Q: The target is an archaeal polymerase beta nucleotidyltransferase domain-containing protein: MAELKKQERSIIKVLENEKDILFAYLFGSYAKGTQDEKSDIDIAVYLIDEKILEKYPLYPSKIAIRIEDVLDKKKVDVRILNGSTLRFRNQVLMHGKLLHSKDEKKRIEFETSSLDQYYDFKPHIDRYDAARRARLGV

The starting binder is an antibody Fv: VH: QVQLQQSGPRLVRPSQTLSLTCAISGDSVSEYGSRWNWIRQSPSRGLEWLGYTYLYSKWSNDYAVSVKSRITVNPDTSRNQFTLQLNSVTPEDTALYYCARTDGGRYFDYWGQGTLVTVSS VL: QSALTQPASVSGSPGQSITISCTGTSSDVKLRASVSWYQQHPDKAPKVLLYYVIRRASGVSSRFSGSKSGNTASLTISGLQAEDQADYHCSSLVSSGTYVFGGGTKLTVL

A model of the two together, with the target as the first chain:
Amino acid sequence: MAELKKQERSIIKVLENEKDILFAYLFGSYAKGTQDEKSDIDIAVYLIDEKILEKYPLYPSKIAIRIEDVLDKKKVDVRILNGSTLRFRNQVLMHGKLLHSKDEKKRIEFETSSLDQYYDFKPHIDRYDAARRARLGV
Amino acid sequence: QVQLQQSGPRLVRPSQTLSLTCAISGDSVSEYGSRWNWIRQSPSRGLEWLGYTYLYSKWSNDYAVSVKSRITVNPDTSRNQFTLQLNSVTPEDTALYYCARTDGGRYFDYWGQGTLVTVSS
Amino acid sequence: QSALTQPASVSGSPGQSITISCTGTSSDVKLRASVSWYQQHPDKAPKVLLYYVIRRASGVSSRFSGSKSGNTASLTISGLQAEDQADYHCSSLVSSGTYVFGGGTKLTVL
């Protein structure tokens, strides 16, 4: 859709101008094409140095607001990939769309390492999920 | 739906430049997150990735080490296509050449129809 | 030649399951979890089946499944059908950010 492409270009310009963001993905319903009018735009970012969050713990919210300012009445959620769970990283990599990258070598290594770690841990994740579903009756 | 249509000569003399074109429909060569690749196939070497061009904030390229000194992949945004230029070809460059799109740099989801290029005197 | 090793050929009868392997050829070029699999019928371009080891591309039958253990990835085709007769290629992103392919496997349906 032409409007979605225009929205993406506006988001990319904001991300481009953020010196602390190394690369970023669209994920969630917008990346899958299952969004409705009330859906949040979900963006995952990888920071050059996650220690910025020690000084500026609201940095993700600040980026979300900057993106909302260039979009028409859309709610944006920004999540940080640095130090995130393997499950979250796998969700973003399997179902997300790359929006911006300032260093493709680091981005590709992040993707590959995250997937390697996910598959090394997948038997444990599967056993945990199966046990949890059994306890909760789901 | 994305379609890739290839064109270019099928016979090239040794030491000349091989030039192929891939026209894109259903997508834009300028689409962020997409990479535009050339891949070739021969009986002796199988499938071999050659290189790509892509636009994130600026146009960038990456090339296979084996051809890096001889290859150029260029976009043409006005015609919505991209090209392969391989200089100083030898008979070892004889192959079936494909263009292909990469989704986020991960896998080749759309391929052109293939162009068999023979390098022979 | 190829950075990834595949058997040259495999065969199976209709209804059986077959597995095609893809192995990294050196300790310096370790097979990563960025493995993709492609099907190629004669005179046709390759078509993606799986990516990220296990993910099926859109429209690909659940008869195709993937796995990885150590330096070896595997493609399994269950309920083998005549139209599965084709060449199969694995590929991977390597640590340098480039792509490598296996030598290909010819599957014959008996």
């Amino acid at each position: 859709m032409a409007e979605l492409k225009k929205q993406e270009r506006s988001i990319i310009k904001v991300l481009e101008n953020e010196k602390d963001i190394l690369f970023a993905y669209l994920f969630g319903s917008y990346a899958k094409g299952t969004q409705d009018e009330k859906s949040d735009i979900d963006i995952a970012v990888y920071l050059i140095d996650e220690k910025i969050l020690e000084k500026y713990p609201l940095y993700p919210s600040k980026i979300a607001i900057r993106i909302e300012d260039v979009l028409d009445k859309k709610k944006v959620d920004v999540r940080i990939l640095n130090g995130s769970t393997l499950r979250f990283r796998n969700q973003v990599l399997m179902h997300g769309k790359l929006l911006h990258s300032k260093d493709e070598k680091k981005r590709i290594e992040f993707e590959t390492s995250s997937l390697d770690q996910y598959y090394d841990f997948k038997p444990h994740i599967d056993r945990y999920d199966a046990a949890r579903r059994a306890r909760l009756g789901v | 739906q994305v379609q890739l249509q290839q064109s270019g000569p099928r016979l090239v003399r040794p030491s000349q430049t091989l030039s192929l074109t891939c026209a894109i429909s259903g997508d834009s060569v300028s689409e962020y997150g997409s990479r535009w690749n050339w891949i070739r196939q021969s009986p002796s070497r199988g499938l071999e990735w050659l290189g790509y061009t892509y636009l994130y904030s600026k146009w960038s390229n990456d090339y296979a080490v084996s051809v890096k000194s001889r290859i150029t992949v260029n976009p043409d945004t006005s015609r919505n296509q991209f090209t392969l230029q391989l200089n100083s070809v030898t008979p070892e460059d004889t192959a079936l050449y494909y263009c292909a799109r990469t989704d986020g740099g991960r896998y080749f989801d759309y391929w052109g129809q293939g162009t068999l290029v023979t390098v022979s005197s | 030649q190829s950075a990834l090793t595949q058997p040259a050929s495999v065969s199976g009868s209709p209804g059986q399951s077959i597995t095609i392997s893809c192995t990294g050829t050196s300790s310096d070029v370790k097979l990563r979890a960025s493995v993709s699999w492609y099907q190629q019928h004669p005179d046709k371009a390759p078509k993606v089946l799986l990516y990220y080891v296990i993910r099926r591309a859109s429209g690909v039958s659940s008869r195709f499944s993937g796995s990885k253990s150590g330096n070896t990835a595997s493609l399994t085709i269950s309920g083998l059908q005549a139209e599965d007769q084709a060449d199969y290629h694995c590929s991977s992103l390597v640590s340098s950010g480039t792509y490598v392919f296996g030598g290909g496997t010819k599957l014959t349906v008996l």

Where do they meet?

A: On a mostly helical target surface. The heavy chain reaches Ile12, the strand around Leu98 and the charged Glu104 and Arg107, while the light chain covers Met94 and the helix from Glu109 to Tyr119. Every structure and binding verdict here is computed, not measured. Antibody residues are marked heavy or light, and unmarked ones belong to the target. Numbering is sequential along each chain. Each candidate is compared with its parent, the best design so far.

Q: Heavy Tyr32 rests against target Ile12. With leucine in its place, is the candidate predicted to out-bind the parent?

A: No, it falls short, and no reliable pose emerges. Leucine may fit this spot less well than a flat ring, but there are no contacts to confirm that.

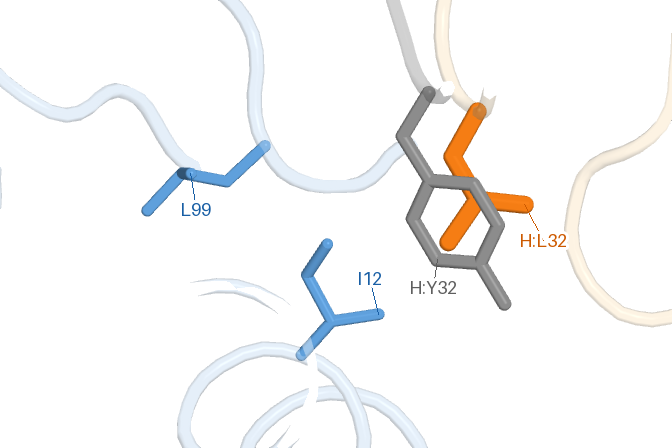
Leucine in place of heavy Tyr32 near Ile12 and Leu99, with the old side chain gray, the new one orange and target residues blue. The close-ups each come from a single predicted structure, whose polar contacts are dashed; only those that persist from model to model count as bonds in the text.

Q: Heavy Tyr54 lies against target Glu104. Does lysine in its place raise predicted affinity?

A: No, it reduces it, and the binding pose becomes uncertain. Although lysine could in principle pair with glutamate, the ring's packing may matter more.

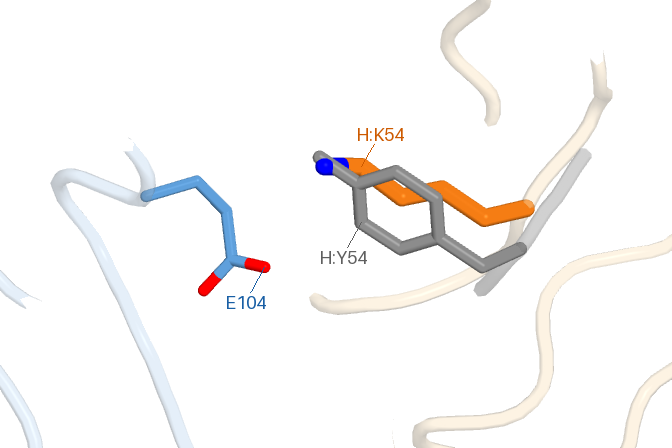
Lysine in place of heavy Tyr54, near target Glu104.

Q: Heavy Glu31 forms a salt bridge with Lys5 but sits near the like-charged Glu8. Tell me if glutamine in its place compromises modelled binding.

A: No, binding is predicted to be intact. Glutamine only grazes Lys5, while light Ile54 and light Arg55 gain contacts with Met94. Losing an attraction and a repulsion together may even out. A tie leaves the parent as it is.

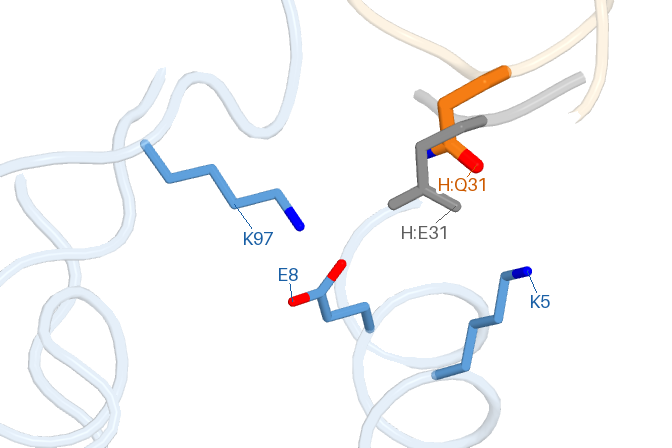
Glutamine in place of heavy Glu31, near target Lys5, Glu8 and Lys97.

Q: Heavy Gly104 just brushes Arg107. Can asparagine in its place beat the parent?

A: No, the prediction is a tie. Asparagine skims Gly96, Lys97, Leu98 and Arg107, apparently too lightly to matter.

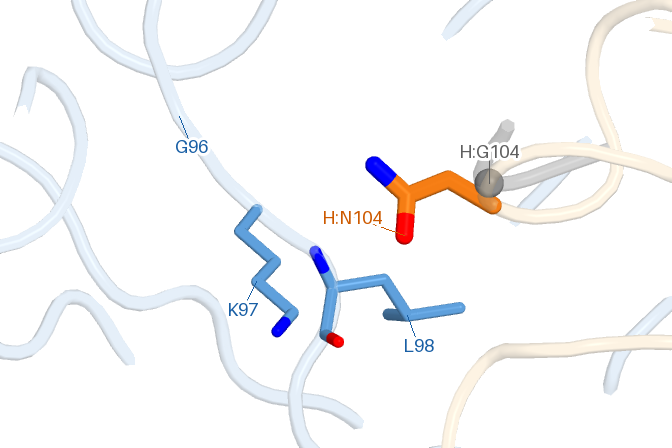
Asparagine in place of heavy Gly104, near target Gly96, Lys97 and Leu98.

Q: Take tyrosine in place of heavy Glu31, tryptophan in place of heavy Tyr32 and isoleucine in place of heavy Arg35. The originals pair with Lys5, touch Ile12 and pair with Glu104, respectively. Is this a predicted affinity gain?

A: No, it is a large loss, with no dependable pose. Removing salt bridges while adding bulk could be responsible, but no single replacement can be blamed.

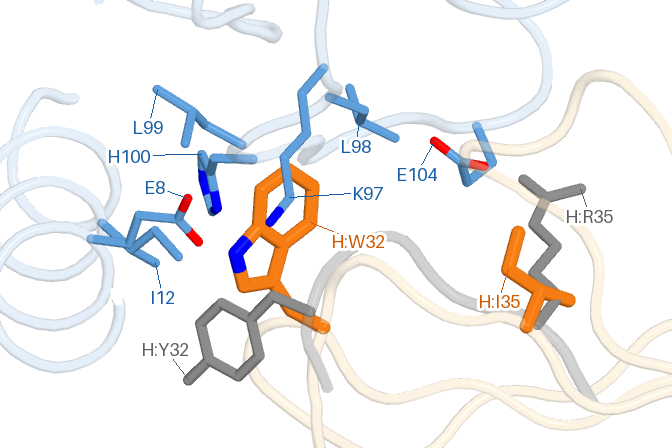
Tryptophan in place of heavy Tyr32 and isoleucine in place of heavy Arg35, overlaid on the parent's pose near target Ile12, His100 and Glu104.

Q: Heavy Tyr56 sits against Leu98, Ser101 and Glu104. Does phenylalanine in its place compromise predicted binding?

A: It doesn't; it strengthens it, and this becomes the parent. The ring keeps those partners and adds His100, although heavy Ser57 stops packing against Glu16. Without its hydroxyl, the ring probably settles better against the strand.

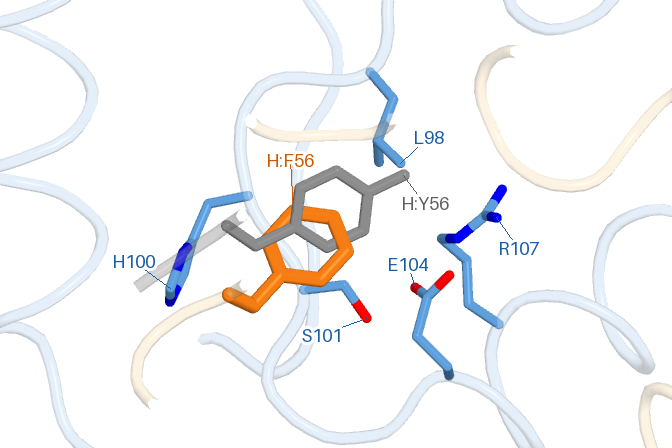
Phenylalanine in place of heavy Tyr56, near target Leu98, His100, Ser101 and Glu104.

Q: In this parent, the backbone of heavy Gly104 hydrogen-bonds to Arg107. Is serine in its place expected to bind better?

A: No, it ties, so glycine stays. Serine preserves the bond and adds packing with Leu98, without a clear benefit in this candidate.

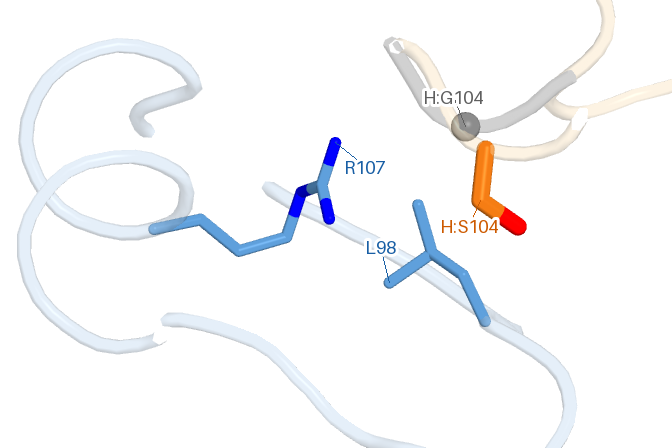
Serine in place of heavy Gly104, near target Leu98 and Arg107.

Q: Light Arg32 forms salt bridges with Glu109 and Asp116, touches Thr112 and hydrogen-bonds to Ser113. Does threonine in its place improve computed affinity?

A: No, it is about unchanged. Only the Thr112 contact survives, so those polar links seem to add little overall, perhaps because water competes for them.

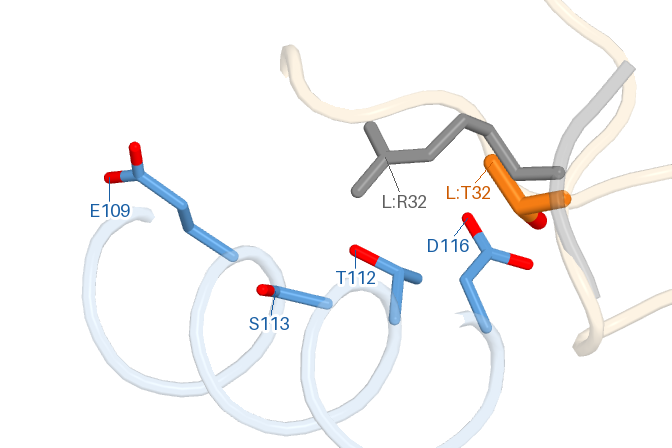
Threonine in place of light Arg32, near target Glu109, Thr112, Ser113 and Asp116.

Q: Tell me if asparagine in place of heavy Gly104, with its backbone bond to Arg107, compromises the current parent.

A: No, predicted binding holds level. The bond remains and asparagine meets Leu98, but heavy Ser57 loses a hydrogen bond to Glu16, possibly offsetting the added packing.

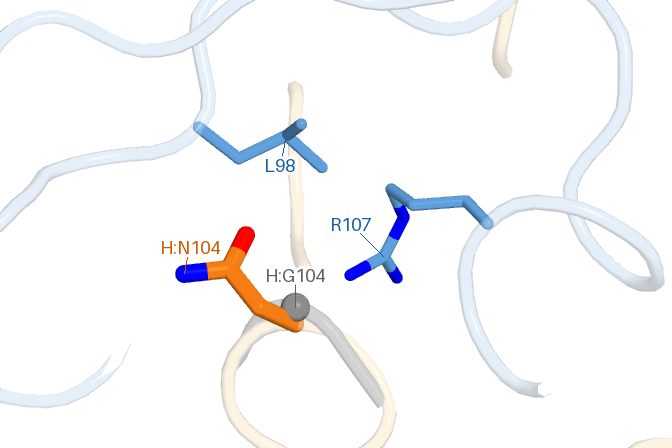
Asparagine in place of heavy Gly104, near target Leu98 and Arg107.

Q: Heavy Arg106 forms a salt bridge with Glu111, close to the target's positive Arg107. With threonine in its place, is the candidate predicted to out-bind the parent?

A: No, it falls short. Threonine hardly reaches Ile108 and Glu111, though heavy Tyr32 gains contact with His100. Arginine's length and charge likely outweigh the nearby repulsion.

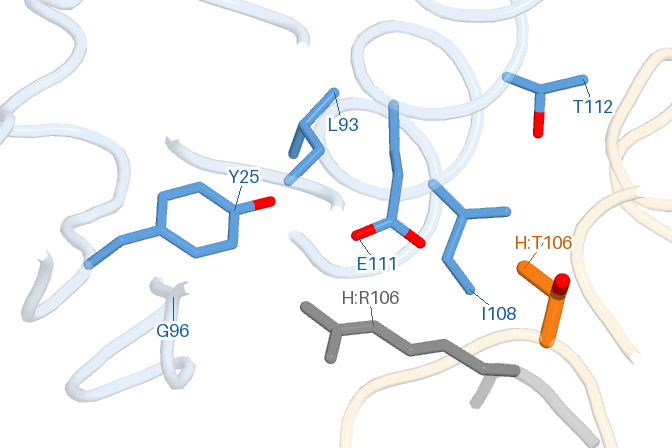
Threonine in place of heavy Arg106, near target Leu93, Ile108 and Glu111.

Q: Heavy Leu55 has no lasting contact with the target. Is tyrosine in its place a gain?

A: Yes, predicted affinity improves, and the replacement is carried forward. Tyrosine makes no consistent contact either, although heavy Tyr32 picks up His100. An indirect effect on loop shape is possible, but the contacts don't settle it.

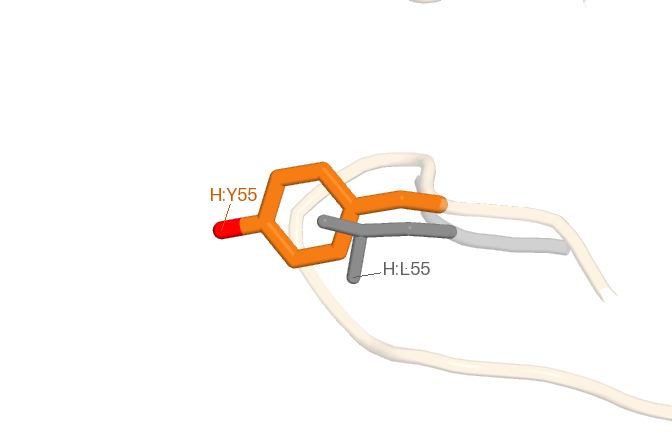
Tyrosine in place of heavy Leu55, with no target residue close enough to draw.

Q: Consider asparagine in place of heavy Ser57, serine in place of light Arg32 and tyrosine in place of light Ser96. The originals hydrogen-bond to Glu16, pair with Glu109 and Asp116, and touch Lys105, respectively. Is modelled binding compromised?

A: Yes, it is. Tyrosine spreads across Glu104, Lys105 and Ile108, but asparagine scarcely meets Glu16, serine only brushes Thr112 and Asp116, and light Arg55 loses its packing with Met94. The combined losses seem to exceed the gain.

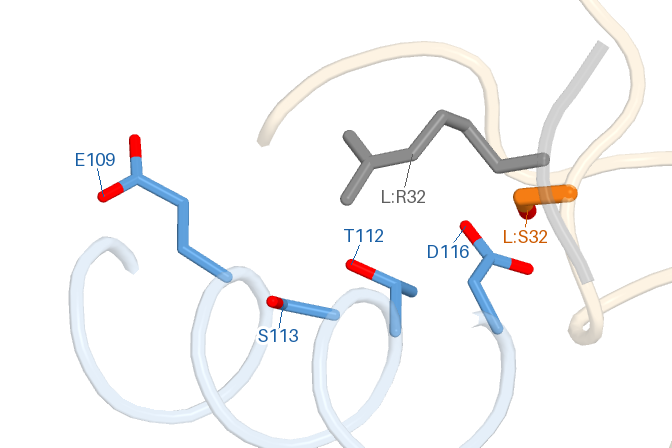
Serine in place of light Arg32, near target Glu109, Thr112, Ser113 and Asp116.

Q: Can tyrosine in place of heavy Arg106, the salt-bridge partner of Glu111, beat the parent?

A: No, predicted binding is weaker. Tyrosine lies against Ile108 and hydrogen-bonds to Glu111, but heavy Gly104 loses its bond to Arg107, light Tyr52 its bond to Glu111, and light Leu93 its packing with Ile108. As with threonine, a neutral side chain appears to be a poor substitute.

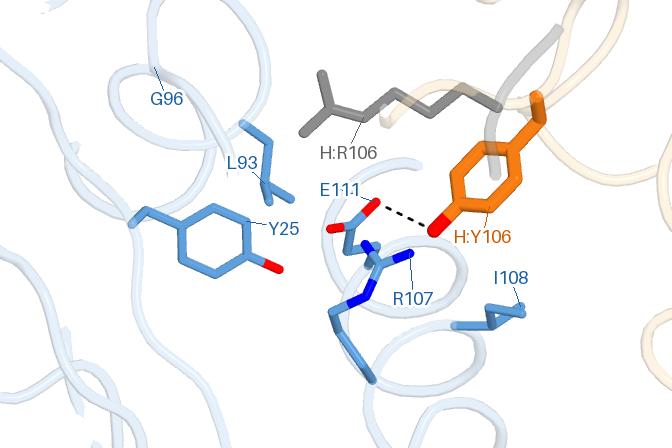
Tyrosine in place of heavy Arg106, near target Arg107, Ile108 and Glu111.

Q: Heavy Tyr32 now touches Ile12 and His100 and hydrogen-bonds to Glu16. Does serine in its place raise predicted affinity?

A: No, it stays about the same. Serine only grazes Ile12 and Leu99, and heavy Arg106 loses both its Glu111 salt bridge and its closeness to Arg107. The ring seems dispensable in this parent, and the contacts don't explain why serine is tolerated here while leucine hurts the starting design.

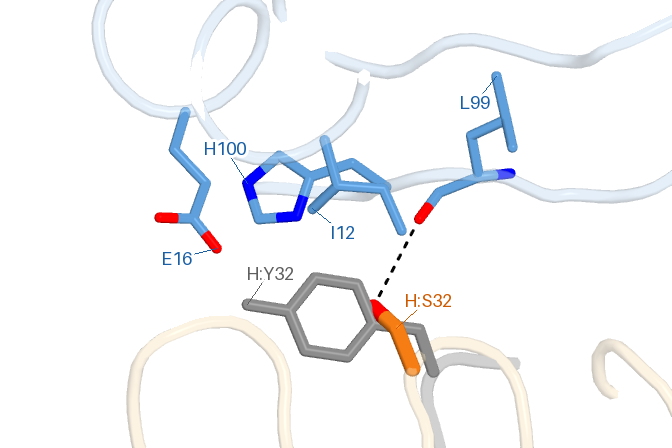
Serine in place of heavy Tyr32, near target Ile12, Glu16, Leu99 and His100.

Q: Heavy Gly104 still bonds to Arg107 through its backbone. Tell me if serine in its place compromises this parent.

A: It doesn't; it strengthens predicted binding and is kept. Serine again retains the bond and leans on Leu98, which may supply the benefit. The parent in which it ties differs only in lacking heavy Tyr55, so context may matter, though serine's contacts are the same in both.

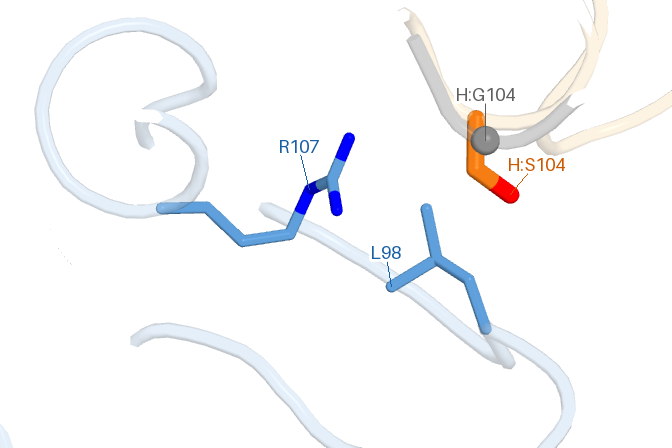
Serine in place of heavy Gly104, beside target Leu98 and Arg107.

Q: Heavy Arg35 pairs with Glu104 near Arg107, light Leu31 has no stable contact, and light Ala33 touches Leu115, Asp116 and Tyr119. With tyrosine in place of the arginine and isoleucine in place of both light residues, is the candidate predicted to out-bind the parent?

A: Yes, and all three are carried forward. Heavy Tyr35 packs against and hydrogen-bonds to Glu104, with no positive charge to repel Arg107. Light Ile33 keeps alanine's contacts, including a backbone bond to Asp116, and adds Thr112, while light Ile31 still lacks a partner.

Elsewhere, light Lys68 takes over the Asp116 salt bridge from light Arg32 and bonds to Tyr119, and heavy Arg106 bonds to the backbone of target Leu93. Light Tyr52 and light Arg55 lose hydrogen bonds to Tyr119 and Met94, respectively. Less repulsion and fuller packing are plausible reasons, but the credit belongs to the set.

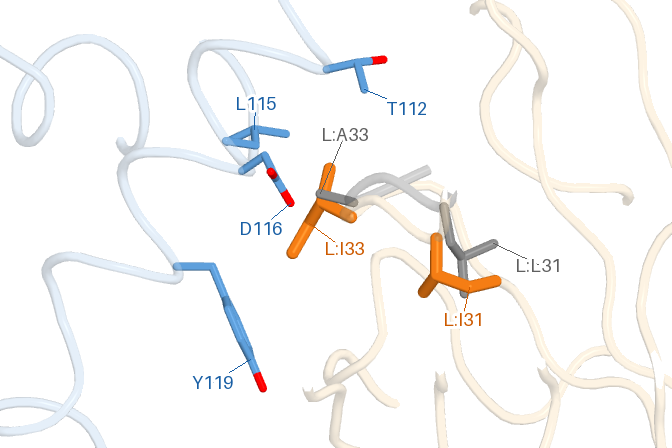
Isoleucine in place of both light Ala33 and light Leu31, with target Thr112, Leu115, Asp116 and Tyr119.

Q: Take aspartate in place of heavy Ser104, lysine in place of light Arg32 and valine in place of light Leu93. The serine contacts Leu98 and Arg107, the arginine holds Glu109 and Thr112, and the leucine skims Ile108 and Thr112. Is this a predicted affinity gain?

A: No, it is a loss. Aspartate keeps serine's contacts, while lysine only grazes Asp116 and valine hardly meets Ile108. A new salt bridge from heavy Asp62 to Lys105 doesn't compensate. Placing a charge against Leu98 may be costly, but that effect isn't isolated.

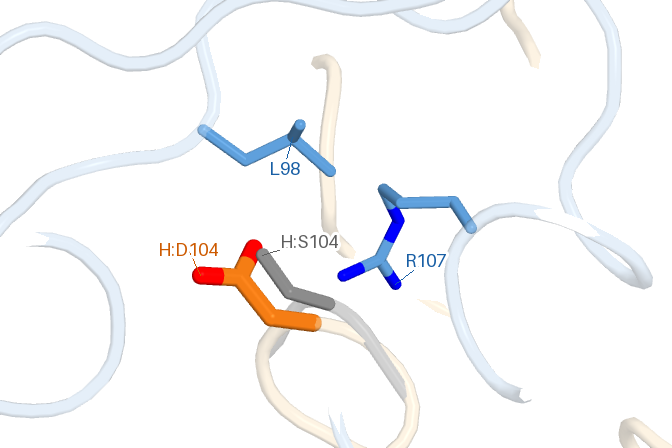
Aspartate in place of heavy Ser104, near target Leu98 and Arg107.

Q: Which design comes out best?

A: The one with heavy Tyr35, Tyr55, Phe56 and Ser104, plus light Ile31 and Ile33. It has a confidently modelled interface and is predicted to bind far better than the start: VH: QVQLQQSGPRLVRPSQTLSLTCAISGDSVSEYGSYWNWIRQSPSRGLEWLGYTYYFSKWSNDYAVSVKSRITVNPDTSRNQFTLQLNSVTPEDTALYYCARTDSGRYFDYWGQGTLVTVSS VL: QSALTQPASVSGSPGQSITISCTGTSSDVKIRISVSWYQQHPDKAPKVLLYYVIRRASGVSSRFSGSKSGNTASLTISGLQAEDQADYHCSSLVSSGTYVFGGGTKLTVL

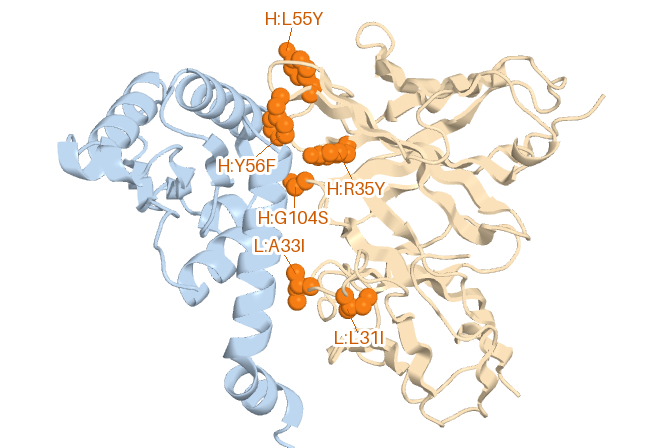
The final complex, with the target pale blue, the binder pale orange and side chains that differ from the start as orange spheres.

Q: What does this target want from a binder?

A: The predictions favor aromatic rings along the stretch from Leu98 to Glu104, namely heavy Phe56 and heavy Tyr54, and the long, positive heavy Arg106 near Glu111. Heavy Tyr55 helps without steady contact, and in its presence so does the small heavy Ser104 against Leu98. Neutral heavy Tyr35 at Glu104, hydrophobic light Ile33 on the Thr112 to Tyr119 helix and light Ile31 are favored as a group.

Some contacts look optional, since heavy Glu31, heavy Tyr32 and light Arg32 each tolerate a neutral polar replacement. The predictions disfavor leucine at heavy position 32, lysine at heavy 54, threonine or tyrosine at heavy 106, and combinations that strip polar contacts from several sites without supplying new ones.